The target is actin-related protein 2/3 complex subunit 3.

Target sequence: MPAYHSAFNSLQVKKIGSMAILPVKTKKGMAALKEDGDDIIDEALALFRANVFFRNFEIQGDADRVLIYLILFISECLNKINKNTSYNDGQKILGALGLENNFVVPGDAGFPLAALYSTPANRNEADTLRQYIGQLRQELVNRLIPILYPTQSMPSKWWMSFQKRKFMNKSF

Starting binder sequence: MLEKKKKLKAELMEEFRKKLGNPSEGQEELFSMFLDVILYEGDYDVLDKDDVKEIREPAEEFIEFIKKHR

A model of the two together, with the target as the first chain:
């Protein structure tokens, strides 16, 4: 049973470390502004419930590598909270996670799926990739919080049901 | 295990089959695993009316997703 792939695999964009530098629906960050429709972050949030079950993922394009990263990051977010984490605490915990600067990227020791990614060619590309991934992390958290806390109280029970799932048997 | 959870899963699997017509074995397995996680690994001890609504909405969205990506 094959996993679901990114619709953005066919988009001709710059890539660093085999990751597509895709437009994002925010002016904050280095990626180009996507003005309407779904972006890669919306896609990752939508595909999470399907892809999280797969232990194997055959990469079909550079956007799939961004999708893989974001699905793993969603799992990391879910594992920072539990069923008793209030909206206020969830915002603080996940906000801090989204603003972290020492996350691992392709090329770093400890990156969980290193074999599927290329190391950035030089320091400038590595810095740009880190800025891009930082933008993705921040924006994903901003969109995930209202999804996890639809009534601004306790987290969604069905989202928290996936807390123990490990996409591709990997975690950050 | 509550008979209510088994009944809800059976209802949603039947809706899934009706909407897809002839789903593949892989599509059935995917939807079944999705429901199993929510119903049996999730924190739905009572499965009251609000819980059922909270489960039906993402389940029906997922049915449309799988149908769209046939």
């Amino acid at each position: 049973m094959p996993a679901y792939h990114s619709a953005f695999n066919s988009l001709q964009v710059k890539k660093i470390g085999s990751m597509a530098i895709l437009p994002v629906k925010t002016k904050k960050g280095m990626a180009a502004l996507k003005e309407d429709g779904d972006d890669i972050i919306d896609e990752a949030l939508a595909l999470f419930r399907a892809n999280v079950f797969f232990r194997n993922f055959e990469i079909q394009g550079d956007a799939d590598r961004v999708l893989i990263y974001l699905i793993l990051f969603i799992s990391e977010c879910l594992n920072k909270i539990n069923k008793n984490t209030s909206y206020n605490d969830g915002q603080k915990i996940l906000g801090a996670l989204g603003l972290e600067n020492n996350f691992v990227v392709p090329g770093d020791a400890g990156f969980p799926l290193a074999a599927l990614y290329s190391t950035p060619a030089n320091r400038n590309e590595a810095d740009t990739l880190r800025q891009y991934i930082g933008q993705l992390r921040q924006e994903l958290v901003n969109r995930l919080i209202p999804i996890l806390y639809p009534t601004q109280s306790m987290p969604s029970k069905w989202w928290m049901s996936f807390q123990k799932r490990k996409f591709m048997n990997k975690s950050f | 295990m509550l008979e209510k959870k088994k009944k809800l899963k059976a209802e949603l699997m039947e809706e899934f089959r009706k909407k897809l017509g002839n789903p593949s074995e892989g599509q059935e397995e995917l939807f079944s695993m999705f429901l199993d996680v929510i119903l049996y690994e999730g924190d739905y001890d009572v499965l009251d009316k609000d819980d059922v609504k909270e489960i039906r909405e993402p389940a029906e969205e997922f049915i449309e997703f799988i149908k769209k990506h046939r």

All structures and effects on binding described here are computed, and none has been tested by experiment.

## Mutant 1: H69F

Introducing H69F into the binder increases its predicted affinity for the target. In the loop at the binder's C-terminus, histidine and phenylalanine both rest against target Y4, so the gain may come from pairing that tyrosine with a less polar ring. This mutant becomes the parent, the design on which further swaps are made.

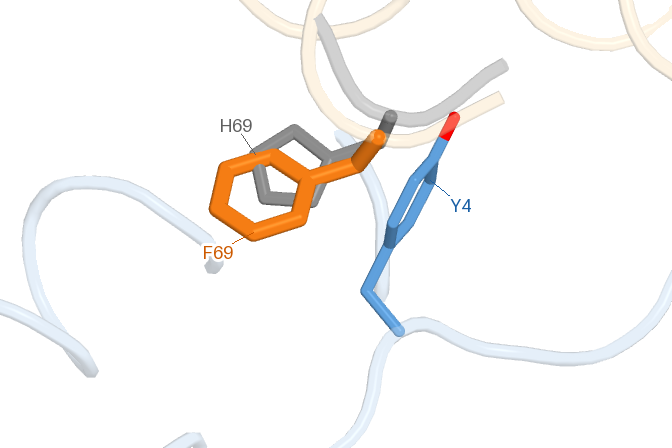
H69F beside target Y4, with the old side chain in gray, the new one in orange and the target in blue. Only one of the repeated predictions is pictured each time, with dashes for its possible hydrogen bonds; only those that persist from model to model count as bonds in the text.

## Mutant 2: Y44F

Introduced into the parent, Y44F produces essentially no net change in modeled binding. This loop residue still lies against target K157 and W158, but without its hydroxyl it cannot hydrogen-bond to the W158 backbone. Either that bond contributes little, or new packing, such as binder F34 against target W158, offsets its loss. The parent keeps Y44.

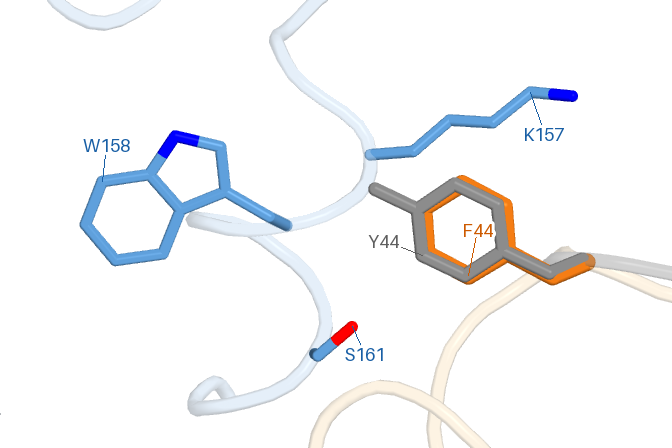
Y44F with target K157, W158 and S161.

## Mutant 3: L30S, E61A and F62M

The variant carrying L30S, E61A and F62M is predicted to bind the target far worse. In the parent, L30 on helix 2 touches target M1, Y4 and A50. On helix 3, E61 forms a salt bridge with target R49, and F62 covers target R49 and A50. The mutant cannot be placed reliably on the target, so its contacts are unknown. Lost nonpolar packing is a plausible cause, but no single swap can be blamed, and all are discarded.

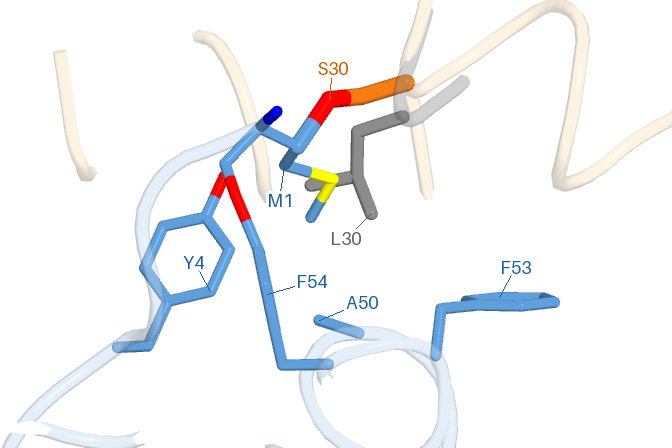
L30S with target M1, Y4, A50, F53 and F54.

## Mutant 4: L30F and I38L

In silico, L30F with I38L should lower affinity sharply. Both swaps lie on helix 2. F30 keeps the leucine's partners and also reaches target F53 and F54, while L38 holds target W158 but lets go of F162. The hydrogen bond from the backbone of binder P58 to target R49 also disappears. Wider contact at one position does not ensure a better design, and the parent stands.

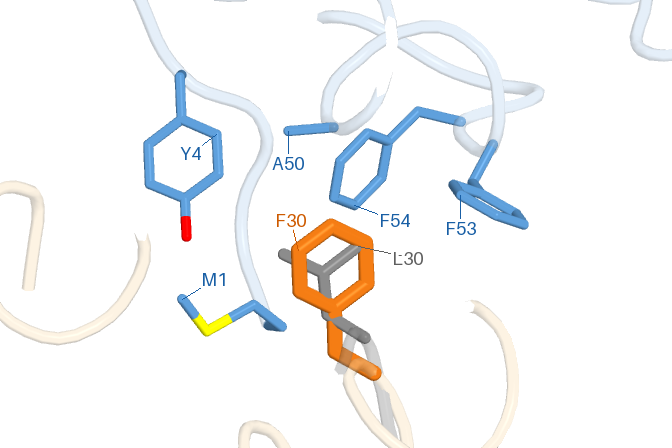
L30F with target M1, Y4, A50, F53 and F54.

## Mutant 5: V37T and P58D

Checked in silico, V37T with P58D looks like a major downgrade. On helix 2, T37 retains valine's contacts with target F53, S161 and F162 and adds a hydrogen bond to R165. On helix 3, D58 stays against target W158 but loses the backbone bond to R49. Binder Y44 and E54 also lose their hydrogen bonds to the target backbone. Each swap puts a polar group beside aromatic rings, so either could be costly. Neither is kept.

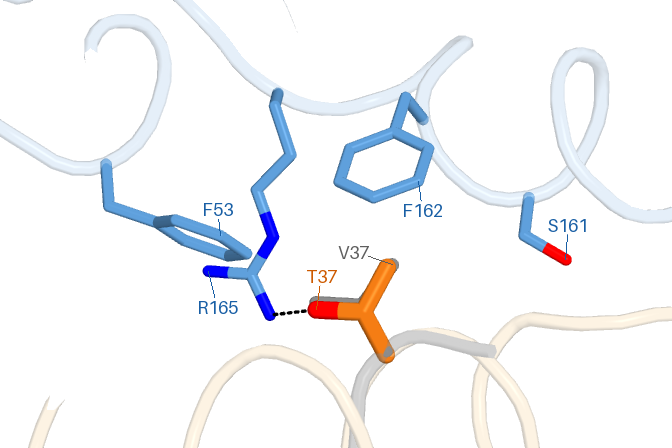
V37T with target F53, S161, F162 and R165.

## Mutant 6: L30F, V37W and E54R

Predicted affinity following L30F, V37W and E54R turns out much lower, and no dependable model of the complex emerges. Tryptophan may be too large for the space that V37 fills among target F53, S161 and F162. E54R, on helix 3, also brings a positive charge near target K157, whose backbone the glutamate had hydrogen-bonded. These effects cannot be separated from that of L30F, and the parent is retained.

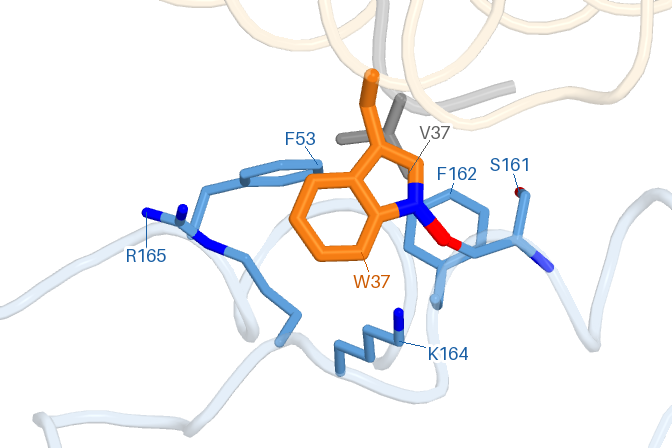
V37W with target F53, S161, F162, K164 and R165.

## Mutant 7: I38L

Introducing I38L alone greatly decreases the binder's computed affinity. Leucine branches one carbon farther from the backbone than isoleucine, and here it touches target W158 but no longer F162. Binder P58 again loses its backbone bond to target R49, which suggests that the new shape unsettles neighboring contacts in this parent. The swap could by itself account for mutant 4, and the parent stays as it is.

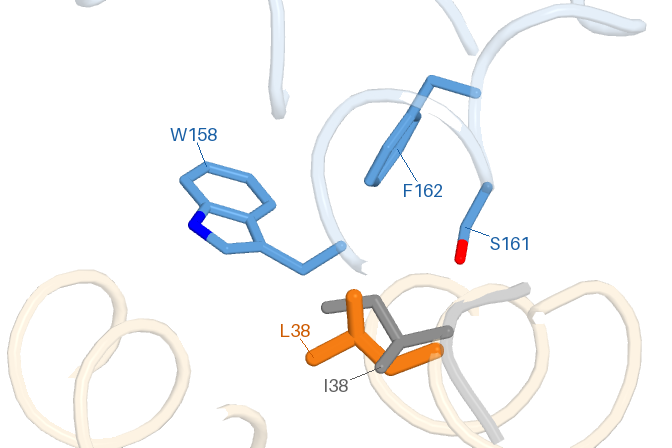
I38L with target W158, S161 and F162.

## Mutant 8: E54D, E61I and F65V

Introduced into the parent, E54D, E61I and F65V produce a large loss in predicted binding. The shorter D54 no longer reaches the backbone of target K157, and I61 trades the salt bridge with target R49 for packing against W158. Where F65 lay against target Y4 and L47, V65 only grazes A46, L47 and A50. The damage may be spread along helix 3, and a new salt bridge from binder K68 to target D38 does not make up for it. All three swaps are dropped.

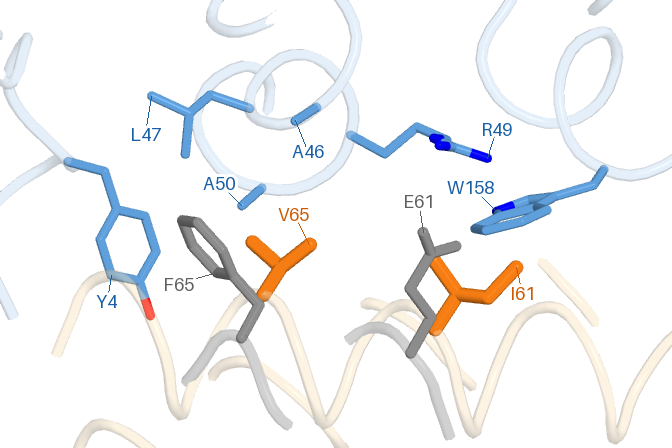
F65V and E61I with target Y4, A46, L47, R49, A50 and W158.

## Mutant 9: P58D

The P58D variant is expected to bind the target far worse. As in mutant 5, the aspartate sits against target W158, the backbone bond to R49 is gone, and binder Y44 and E54 lose their bonds to the target backbone. These losses therefore do not require V37T. A carboxylate held against a ring with no charged partner probably adds to the cost. The parent is unchanged.

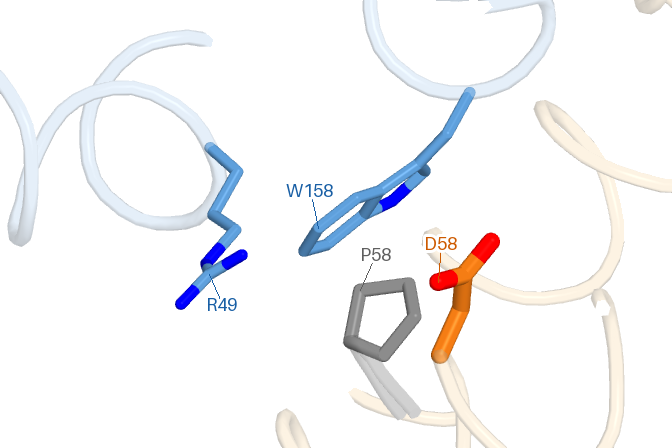
P58D with target R49 and W158.

## Mutant 10: I38L and P58D

In silico, I38L together with P58D should raise affinity for the target. L38 still gives up target F162, but D58 now leaves W158 and forms a salt bridge with R49, replacing binder E61 in that role. Target W158 gains packing from binder D51 and a hydrogen bond from binder E54, and the backbone of binder D43 bonds to target K83.

Each swap is strongly unfavorable alone, so their effects are not additive. One reading is that leucine alters the packing around target W158 enough for the aspartate to reach a compensating charge. The double mutant becomes the parent.

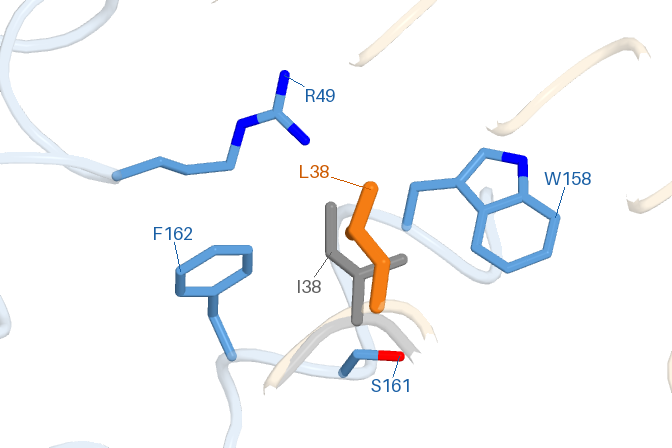
I38L with target R49, W158, S161 and F162.

## Mutant 11: L30F, D43L and F69Q

Checked by computation, the combination of L30F, D43L and F69Q looks like a steep downgrade. F30 gains target M1 and F54 but loses Y4. Loop residue 43 leaves target K83 for K157, M160 and S161, and Q69 keeps target Y4 but loses L47. The departure from K83 or the thinner packing around Y4 and L47 could be responsible. None of the swaps is carried forward.

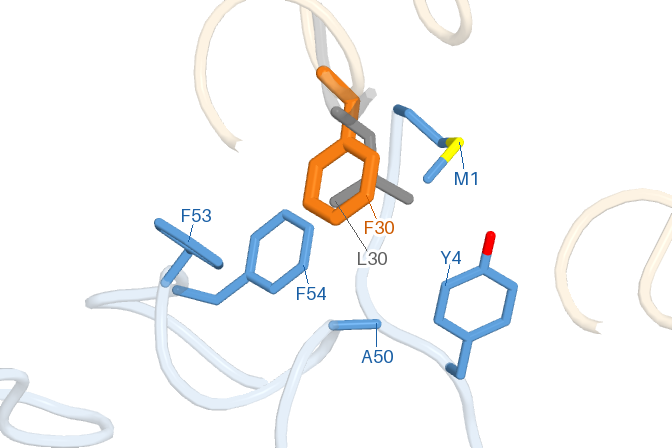
L30F with target M1, Y4, A50, F53 and F54.

## Mutant 12: F62T

Computed affinity following F62T turns out far lower. The parent's ring on helix 3 lies across target R49 and A50, whereas the mutant has no reliable bound arrangement. A small, polar threonine probably cannot cover that surface, and its branched beta carbon suits a helix poorly. F62 stays.

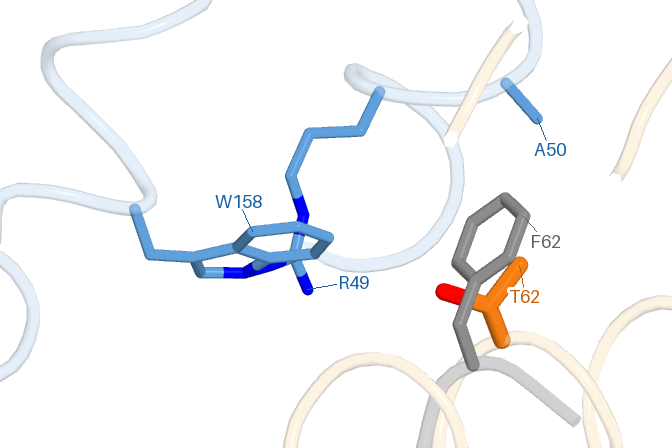
F62T with target R49, A50 and W158.

## Mutant 13: V37Y

Introducing V37Y into the binder severely decreases its predicted affinity. Valine fits against target F53, S161 and F162, but with tyrosine the binder's placement becomes uncertain. Together with the tryptophan in mutant 6, this suggests that the site has no room for a large ring. The parent keeps V37.

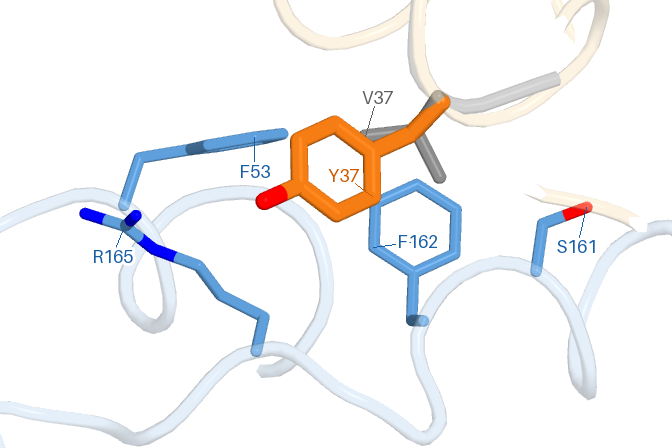
V37Y with target F53, S161, F162 and R165.

## Mutant 14: E15R, D58Q and F69R

Introduced into the parent, E15R, D58Q and F69R produce a gain in modeled binding. Q58 replaces the salt bridge to target R49 with a hydrogen bond and also leans on W158, a dual role that suits a longer, neutral side chain. R69 preserves the contacts with target Y4 and L47, so that packing does not require a ring. Position 15, on helix 1, makes no lasting target contact before or after. No swap can be credited alone, and all three pass into the new parent.

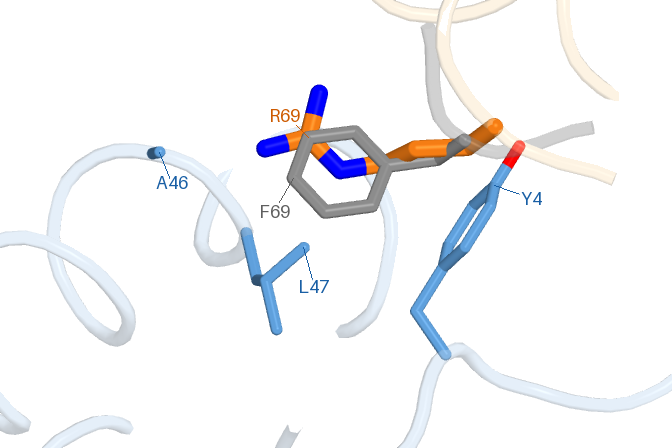
F69R with target Y4, A46 and L47.

## Mutant 15: L30Y

The L30Y variant is predicted to bind the target worse. Tyrosine keeps target Y4 and A50, reaches F54 and hydrogen-bonds to the A50 backbone, but gives up M1 and F53. Binder F62 also loses contact with target R49. The new bond apparently does not repay the disturbed packing, and L30 is retained.

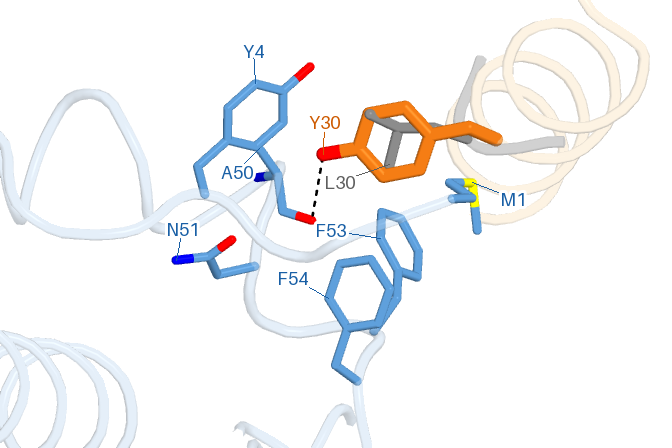
L30Y with target M1, Y4, A50, N51, F53 and F54.

## Mutant 16: D51V, F65T and R69L

In silico, D51V, F65T and R69L should lower affinity substantially. V51, on helix 3, still touches target W158 but cannot form the salt bridge to K157. T65 meets only target A46, where phenylalanine spanned Y4, L47 and A50. Because L69 keeps the arginine's partners, the other two swaps are the likelier causes, though neither is tested alone. The parent stands.

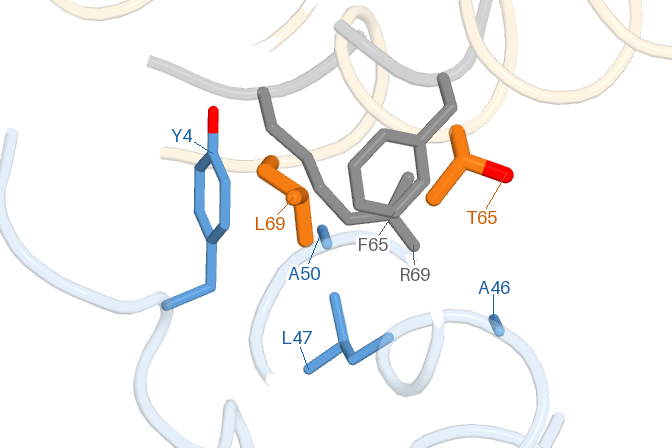
F65T and R69L with target Y4, A46, L47 and A50.

## The resulting design

The best design is mutant 14, which is predicted to bind far better than the starting binder and differs from it by E15R, I38L, P58Q and H69R.

Final sequence: MLEKKKKLKAELMERFRKKLGNPSEGQEELFSMFLDVLLYEGDYDVLDKDDVKEIREQAEEFIEFIKKRR

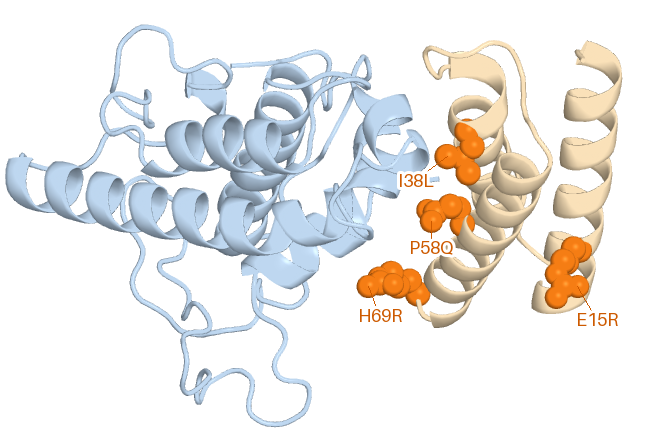
The final complex, with the target in pale blue, the binder in pale orange and the side chains that differ from the start as orange spheres.

The predictions favor a nonpolar core of closely fitted side chains on binder helices 2 and 3. Leucine suits position 30, against target M1, Y4, A50 and F53, and a compact valine suits 37, against target F53, S161 and F162. Phenylalanine is favored at 62, over target R49 and A50, and probably at 65, over target Y4 and L47. Binder M33 and F34 also meet target F53, although neither is varied.

Around this core, the favored design pairs binder E41, D43 and D51 with target R165, K83 and K157, respectively. Binder L38 lies against target W158 and is favored only alongside a polar side chain at 58 that engages target R49. Position 69 accepts phenylalanine or arginine against target Y4, and the hydroxyl of binder Y44 appears dispensable.

The predictions argue against aromatic rings at binder positions 30 and 37, small side chains at 62 and probably 65, and introducing either I38L or P58D without the other.